How do you grip a surface that mixes exposed hydrophobic side chains with negative charge? That is the problem posed by this site on a DUF4054 domain-containing protein from Acinetobacter, where leucine, isoleucine and aromatic rings lie among aspartates and glutamates.

Here is the target: MNQESIMKVYEVGAFEKYEEGFHAFYRTLDKAKALRLCEKVQEHMLKIPKIDLSASDEEYKAHMEVCALTDKEFKNSTGVDLSLSDYANGFYEIQVHGFDLD

And here is our starting minibinder, 88 residues long: SKKFELLREMVKLVPKEELVKILEDVLAEVERVNAEEGLRNMERVQGAKSPARGEVVSKIKNFIEEQGLNTTEKVIGLLKELIDVLKQ

Co-folded model of the target and the binder:
């Protein structure tokens, strides 16, 4: 059976619980690569410390500097440019979705 | 994230517990009527209670316009999400 009859595209993206849905930021034909990227996103999200909503402007600025450094490390490691703070705050879940191309 | 920044701006205006109640009231009114009229109604109602409460609703309206949330369903989704995060 050739690859075209069973070929799938795998998307890595952010799923939002309410009406905005799934926002893909990466596509590949390689399922293992998609799964590894999903894991790397989750690993790097853990490097972002939690911050209280009531944190001072100075504390928030320092937090955003940590986020930027983590984003840079992620981009250097994966080649994918993401703002990981968008995903670390509980609004999103990172998922892999497969789609048939036949 | 822009939604987190919106929450930060709002908690500077009112305590977190009060913000949850405001958002629940806004959600109920939007569900009752629609996003445009519901937000207009709640800006007036909350503003009558205090300028800070009115400003909370105004920030929600501005965010909706800036993000292009142009349906009542999208506005309902935003409000539910903000409430969920505040209750974590």
């Amino acid at each position: 059976m050739n690859q075209e009859s069973i070929m799938k595209v795998y998307e890595v993206g952010a799923f939002e619980k309410y009406e905005e849905g799934f926002h893909a930021f990466y596509r590949t034909l390689d399922k293992a690569k998609a799964l590894r990227l999903c894991e790397k996103v989750q690993e790097h999200m853990l490097k972002i410390p939690k911050i209280d909503l009531s944190a001072s402007d100075e504390e928030y600025k320092a937090h955003m500097e940590v986020c930027a450094l983590t984003d840079k490390e992620f981009k250097n490691s994966t080649g994918v440019d993401l703002s990981l703070s968008d995903y670390a705050n509980g609004f999103y879940e990172i998922q892999v979705h497969g789609f048939d191309l036949d | 994230s822009k939604k987190f920044e919106l929450l930060r701006e709002m908690v500077k205006l009112v305590p977190k517990e009060e913000l949850v109640k405001i958002l629940e009231d806004v959600l109920a009114e939007v569900e009752r009527v629609n996003a445009e009229e519901g937000l207009r109604n709640m800006e007036r109602v909350q503003g009558a209670k205090s300028p800070a409460r009115g400003e909370v609703v105004s920030k929600i309206k501005n965010f909706i316009e800036e993000q292009g949330l142009n349906t009542t369903e999208k506005v309902i989704g935003l409000l539910k999400e903000l409430i969920d995060v505040l209750k974590q």

The binder's helix 1 runs along the target's L53, D57 and Y60, while helix 5 meets the target's Y18 and F91. Every structure and outcome we will see is computed, and none has been checked by experiment. A script picks the mutations, and each mutant is compared with the baseline, the best design so far.

## Mutant 1: S1E, L7P, V85W

Set against the baseline, S1E with L7P and V85W is predicted to bind far more weakly. The mutant cannot be placed reliably, so we reason from the old contacts. Glutamate 1 would sit by the target's acidic D86, proline could distort helix 1 where L7 touches the target's L53, and tryptophan might crowd the target's F91. We cannot separate these effects.

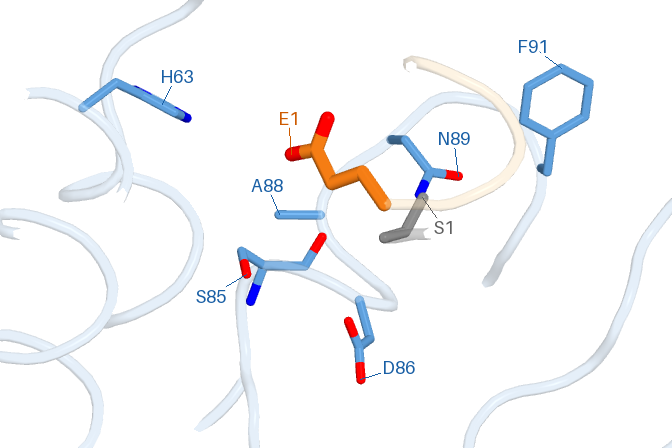
S1E near the target's S85, D86 and N89, with the old side chain gray, the new one orange and target residues blue. Each close-up shows one of several predicted models, with close polar atoms joined by dashes; a bond that most other predictions lack is treated as absent in the text.

## Mutant 2: K3S, R8M, L82V

The effect of K3S, R8M and L82V on predicted binding is strongly negative, and no trustworthy pose emerges. In the baseline, the binder's K3 and R8 form salt bridges with the target's E16 and D57, and L82 rests on the target's F91. Losing two positive charges and shortening a hydrophobic side chain could each contribute.

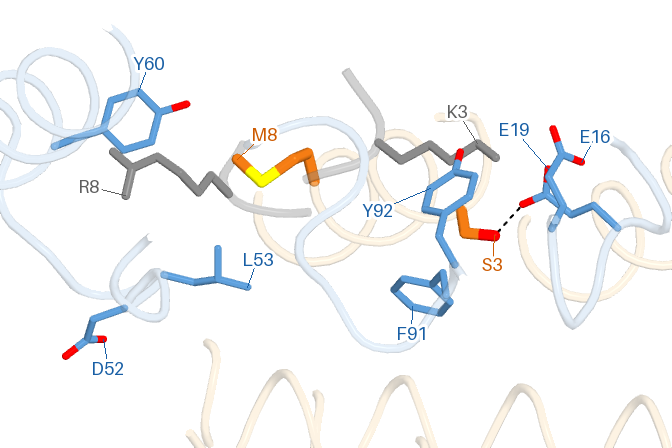
R8M and K3S, with target residues including E16, L53, Y60 and F91.

## Mutant 3: K80M

With K80M applied, binding is presumably maintained. Methionine leans on the target's Y18 as lysine did, which suggests that this helix 5 contact needs no charge. Elsewhere, the binder's S1 loses its hydrogen bond to the target's N89. We keep the baseline.

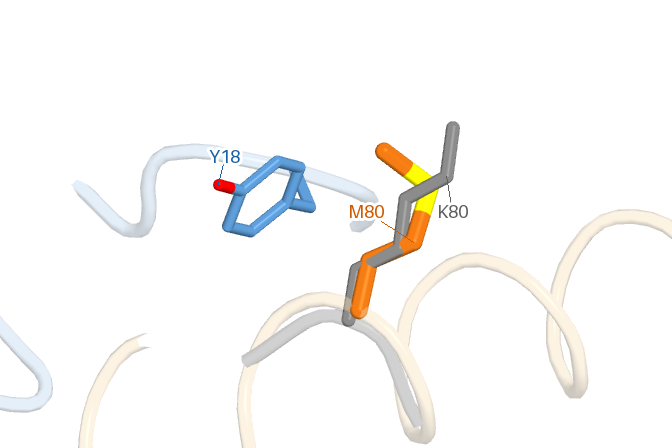
K80M beside the target's Y18.

## Mutant 4: F4E, E5V, K12Y

The F4E, E5V and K12Y mutant is computed to be far inferior, with no dependable pose. Consider what helix 1 gives up. F4 nestles against the target's I51, L53 and Y60, an unwelcoming place for a charge. Valine cannot reproduce E5's hydrogen bond to Y60, nor tyrosine K12's salt bridge to the target's D57. Any of these may matter.

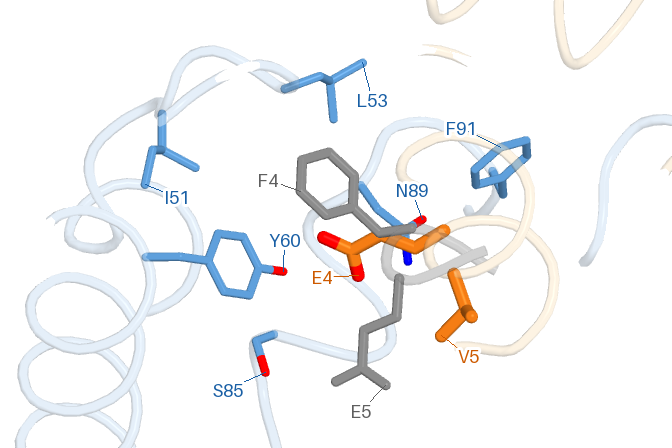
F4E and E5V, with target residues including I51, L53 and Y60.

## Mutant 5: R8E

R8E alone has a large negative effect on predicted binding. The binder's arginine does three jobs on the target: it hydrogen-bonds to the backbone of L53 and A55, lies against L53 and Y60, and pairs with D57. The mutant's position is uncertain, but glutamate cannot donate those hydrogen bonds and probably repels D57.

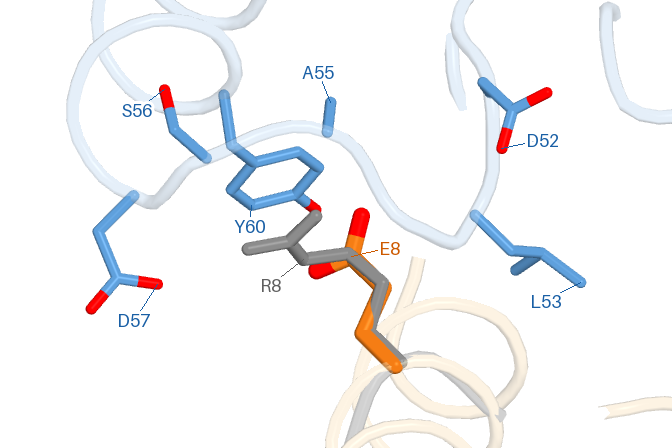
R8E laid onto the earlier design's pose, near the target's L53, A55, D57 and Y60.

## Mutant 6: E5P, R8Q, E81R

With E5P, R8Q and E81R, binding is expected to be greatly reduced, and the model settles on no convincing arrangement. Arginine 81 might relieve the like-charge encounter between the binder's E81 and the target's E16. But proline threatens helix 1 and glutamine 8 cannot form a salt bridge, so we cannot judge any one mutation.

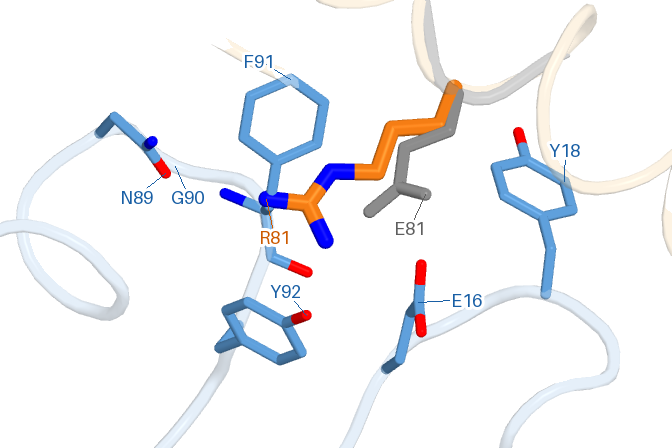
E81R laid onto the earlier design's pose, near the target's E16, Y18 and F91.

## Mutant 7: K3I

The K3I mutant's predicted binding is inferior to the baseline's. The binder's lysine offers its hydrocarbon stem to the target's F91 and its charged tip to E16. We have no reliable pose to inspect, but hydrophobicity alone seems a poor substitute.

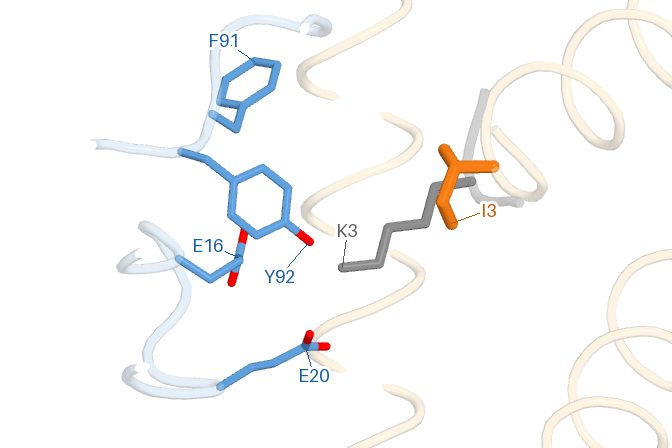
K3I near the target's E16, E20, F91 and Y92.

## Mutant 8: F4S

The computed effect of F4S on binding is negative, again without a secure pose. Small, polar serine probably leaves bare the patch that the binder's phenylalanine covers, the target's I51, L53 and Y60.

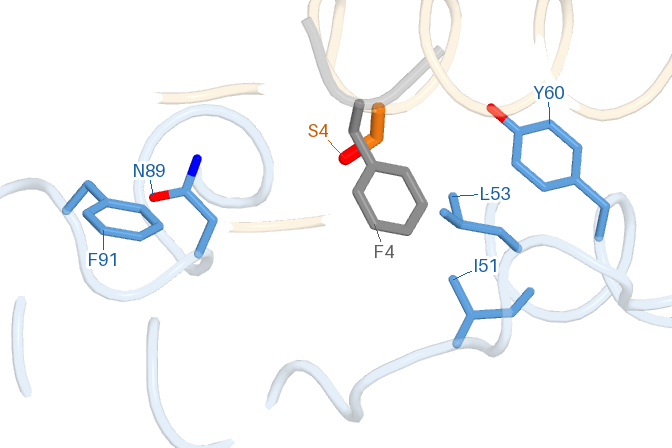
F4S facing the target's I51, L53 and Y60.

## Mutant 9: R8K, E81Y, D84L

With R8K, E81Y and D84L, predicted binding falls sharply, and the placement is unreliable. Lysine keeps the charge but lacks arginine's broad hydrogen-bonding head. In helix 5, tyrosine adds bulk by the target's Y18 and F91, and leucine cannot make D84's hydrogen bond to Y18. So we cannot say whether lysine alone would serve.

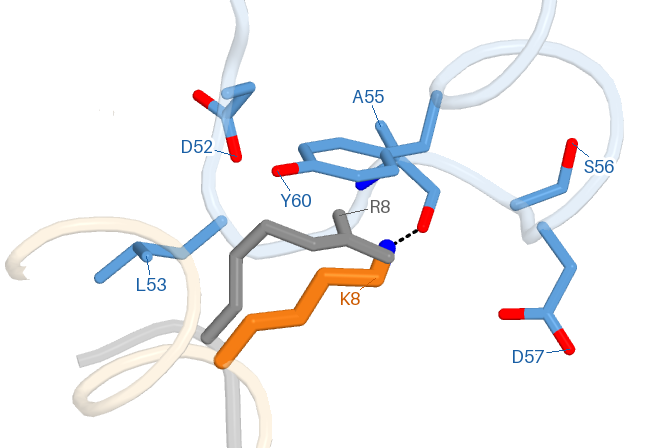
R8K near the target's L53, A55, D57 and Y60.

## Mutant 10: V11K

Compared with the baseline, V11K is predicted to bind less well. The binder's valine touches the target's L53, and a long, charged side chain probably suits that leucine poorly, though no credible pose shows us how.

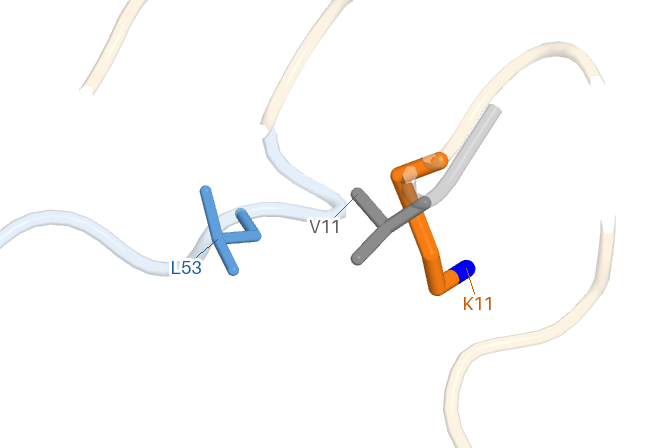
V11K beside the target's L53.

## Mutant 11: M42A, L69K, E81Q

The effect of M42A, L69K and E81Q on predicted binding is positive. Position 42, in helix 3, makes no lasting target contact before or after. In a binder loop, K69 forms a salt bridge to the target's E19, where leucine had no stable partner.

Glutamine 81 removes the negative charge near the target's E16, hydrogen-bonds to the backbone of K17, and touches E19 as well as Y18 and F91. The binder's V85 also reaches the target's G90. A better charge match is a plausible reason, although no mutation is isolated. All three enter the new baseline.

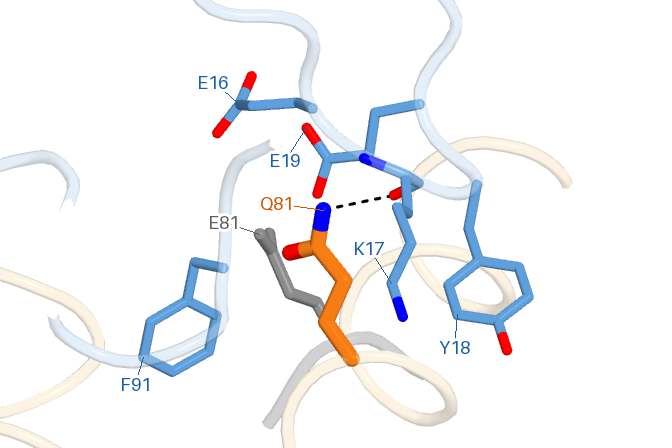
E81Q among the target's E16, K17, Y18, E19 and F91.

## Mutant 12: Q81K, L82I, D84Q

With Q81K, L82I and D84Q, binding is presumably reduced. Lysine 81 trades the backbone hydrogen bond at the target's K17 for one at G90, and isoleucine 82 still touches F91. Glutamine 84 drops the aspartate's contacts with the target's Y18 and its salt bridge to K17, present in this baseline.

Elsewhere, the binder's K69 loses the target's E19, and the binder's K3 switches from E16 to E20. The cost may be shared among these changes.

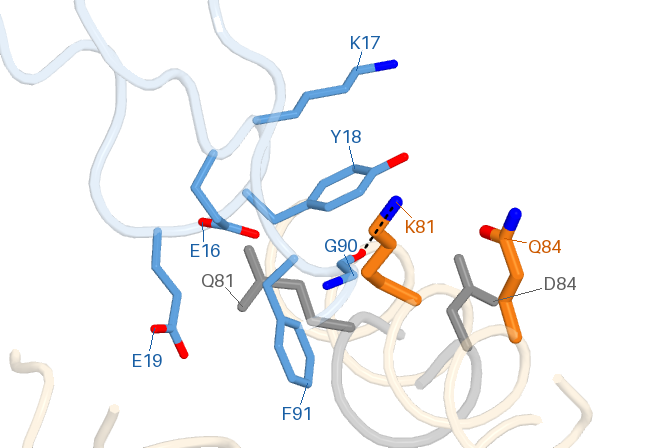
Q81K and D84Q, with target residues including K17, Y18, G90 and F91.

## Mutant 13: S50G

The S50G mutant is about level with the baseline in predicted binding. Neither side of this loop swap makes a steady target contact, which fits that result. Serine stays.

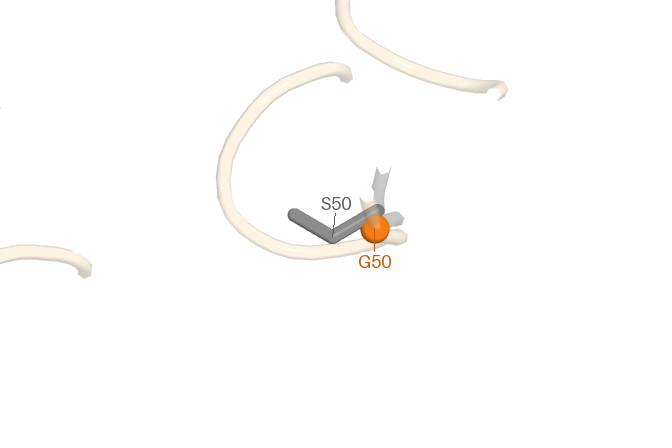
S50G, with no target residue close enough to be drawn.

## Mutant 14: K3S

K3S, now on its own, has a negative effect on modelled binding. Serine loses both the salt bridge to the target's E16 and the contact with F91. The binder's R8 and Q81 also shed some contacts, so the lysine may help seat both helices.

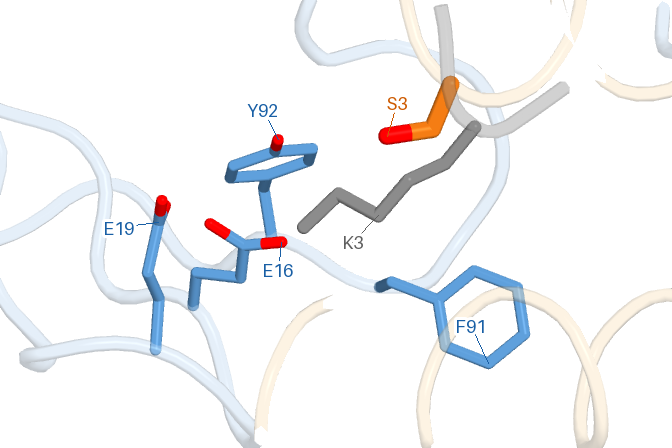
K3S near the target's E16, E19, F91 and Y92.

## Mutant 15: Q81A

With Q81A applied, predicted binding is greatly enhanced. Alanine gives up the hydrogen bond to the target's K17 and the contact with E19, yet still touches Y18 and F91. The binder's K3 switches from the target's E16 to E19, and the binder's S1 gains a backbone hydrogen bond with the target's S85 and a contact with D86.

Why should less be more? Perhaps a small side chain lets the surfaces settle together, though the contacts do not fully explain so large a gain. This becomes the baseline.

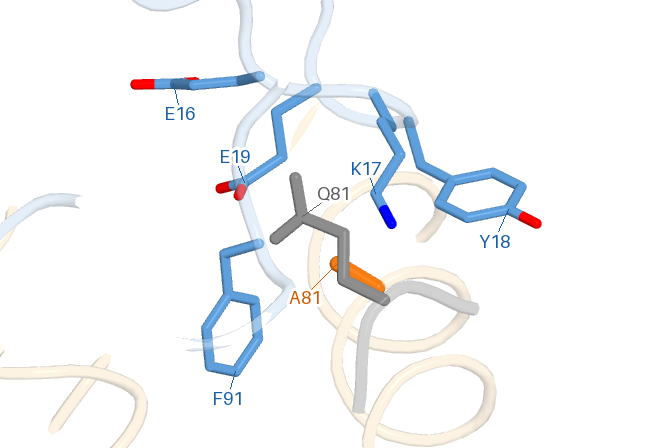
Q81A beside the target's K17, Y18, E19 and F91.

## Mutant 16: K3E

Against that baseline, K3E is predicted to be far inferior. Glutamate still touches the target's F91 and adds a hydrogen bond to Y92, but the salt bridge to E19 goes, as does the hydrogen bond from the binder's R8 to the target's L53 backbone. A negative charge near the target's E16 and E19 probably outweighs the new contacts.

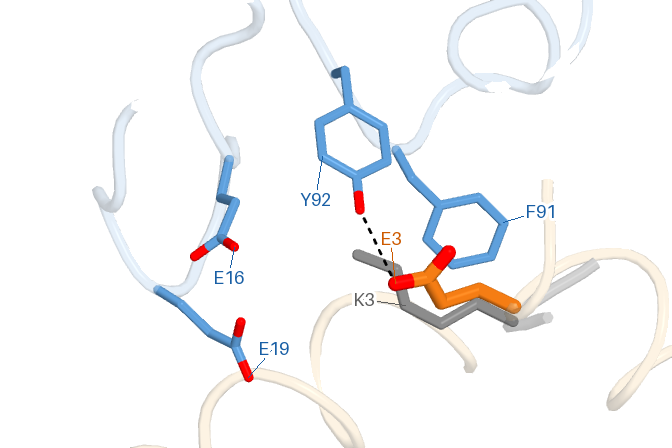
K3E near the target's E16, E19, F91 and Y92.

## What this target asks for

The best design is mutant 15, which differs from the start by M42A, L69K and E81A and is predicted to bind far better, with a confidently modelled interface.

Here is its sequence: SKKFELLREMVKLVPKEELVKILEDVLAEVERVNAEEGLRNAERVQGAKSPARGEVVSKIKNFIEEQGKNTTEKVIGLLKALIDVLKQ

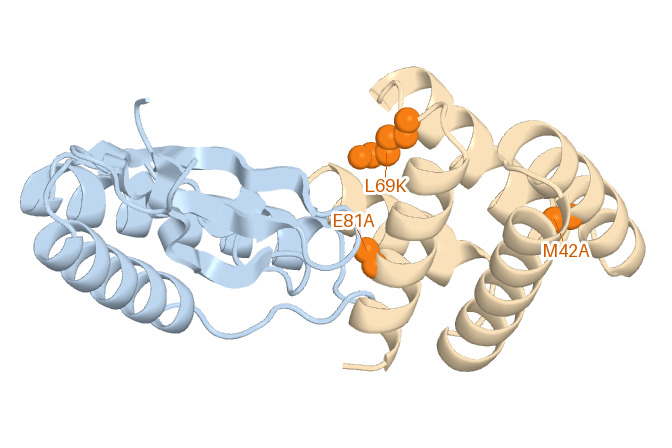
The whole final complex, with the target pale blue, the binder pale orange and side chains that differ from the start as orange spheres.

The predictions favor a helix 1 that combines hydrophobic contact with positive charge. F4 and V11, joined by L7, cover the target's patch around L53. R8 reaches the target's backbone and D57, while K3 lies against F91 and pairs with a nearby glutamate. K12 and K69 add salt bridges to the target's D57 and E19, although neither is tested alone.

In helix 5, the predictions favor small, uncharged alanine at 81, against the target's Y18 and F91, and accept lysine or methionine at 80. The best design also keeps L82 and V85 on F91, and D84 by the target's K17 and Y18, with less direct evidence for each.

What should we avoid? The predictions argue against negative charge at binder positions 3 and 8, neutral replacements for K3, and polar or charged side chains at 4 and 11.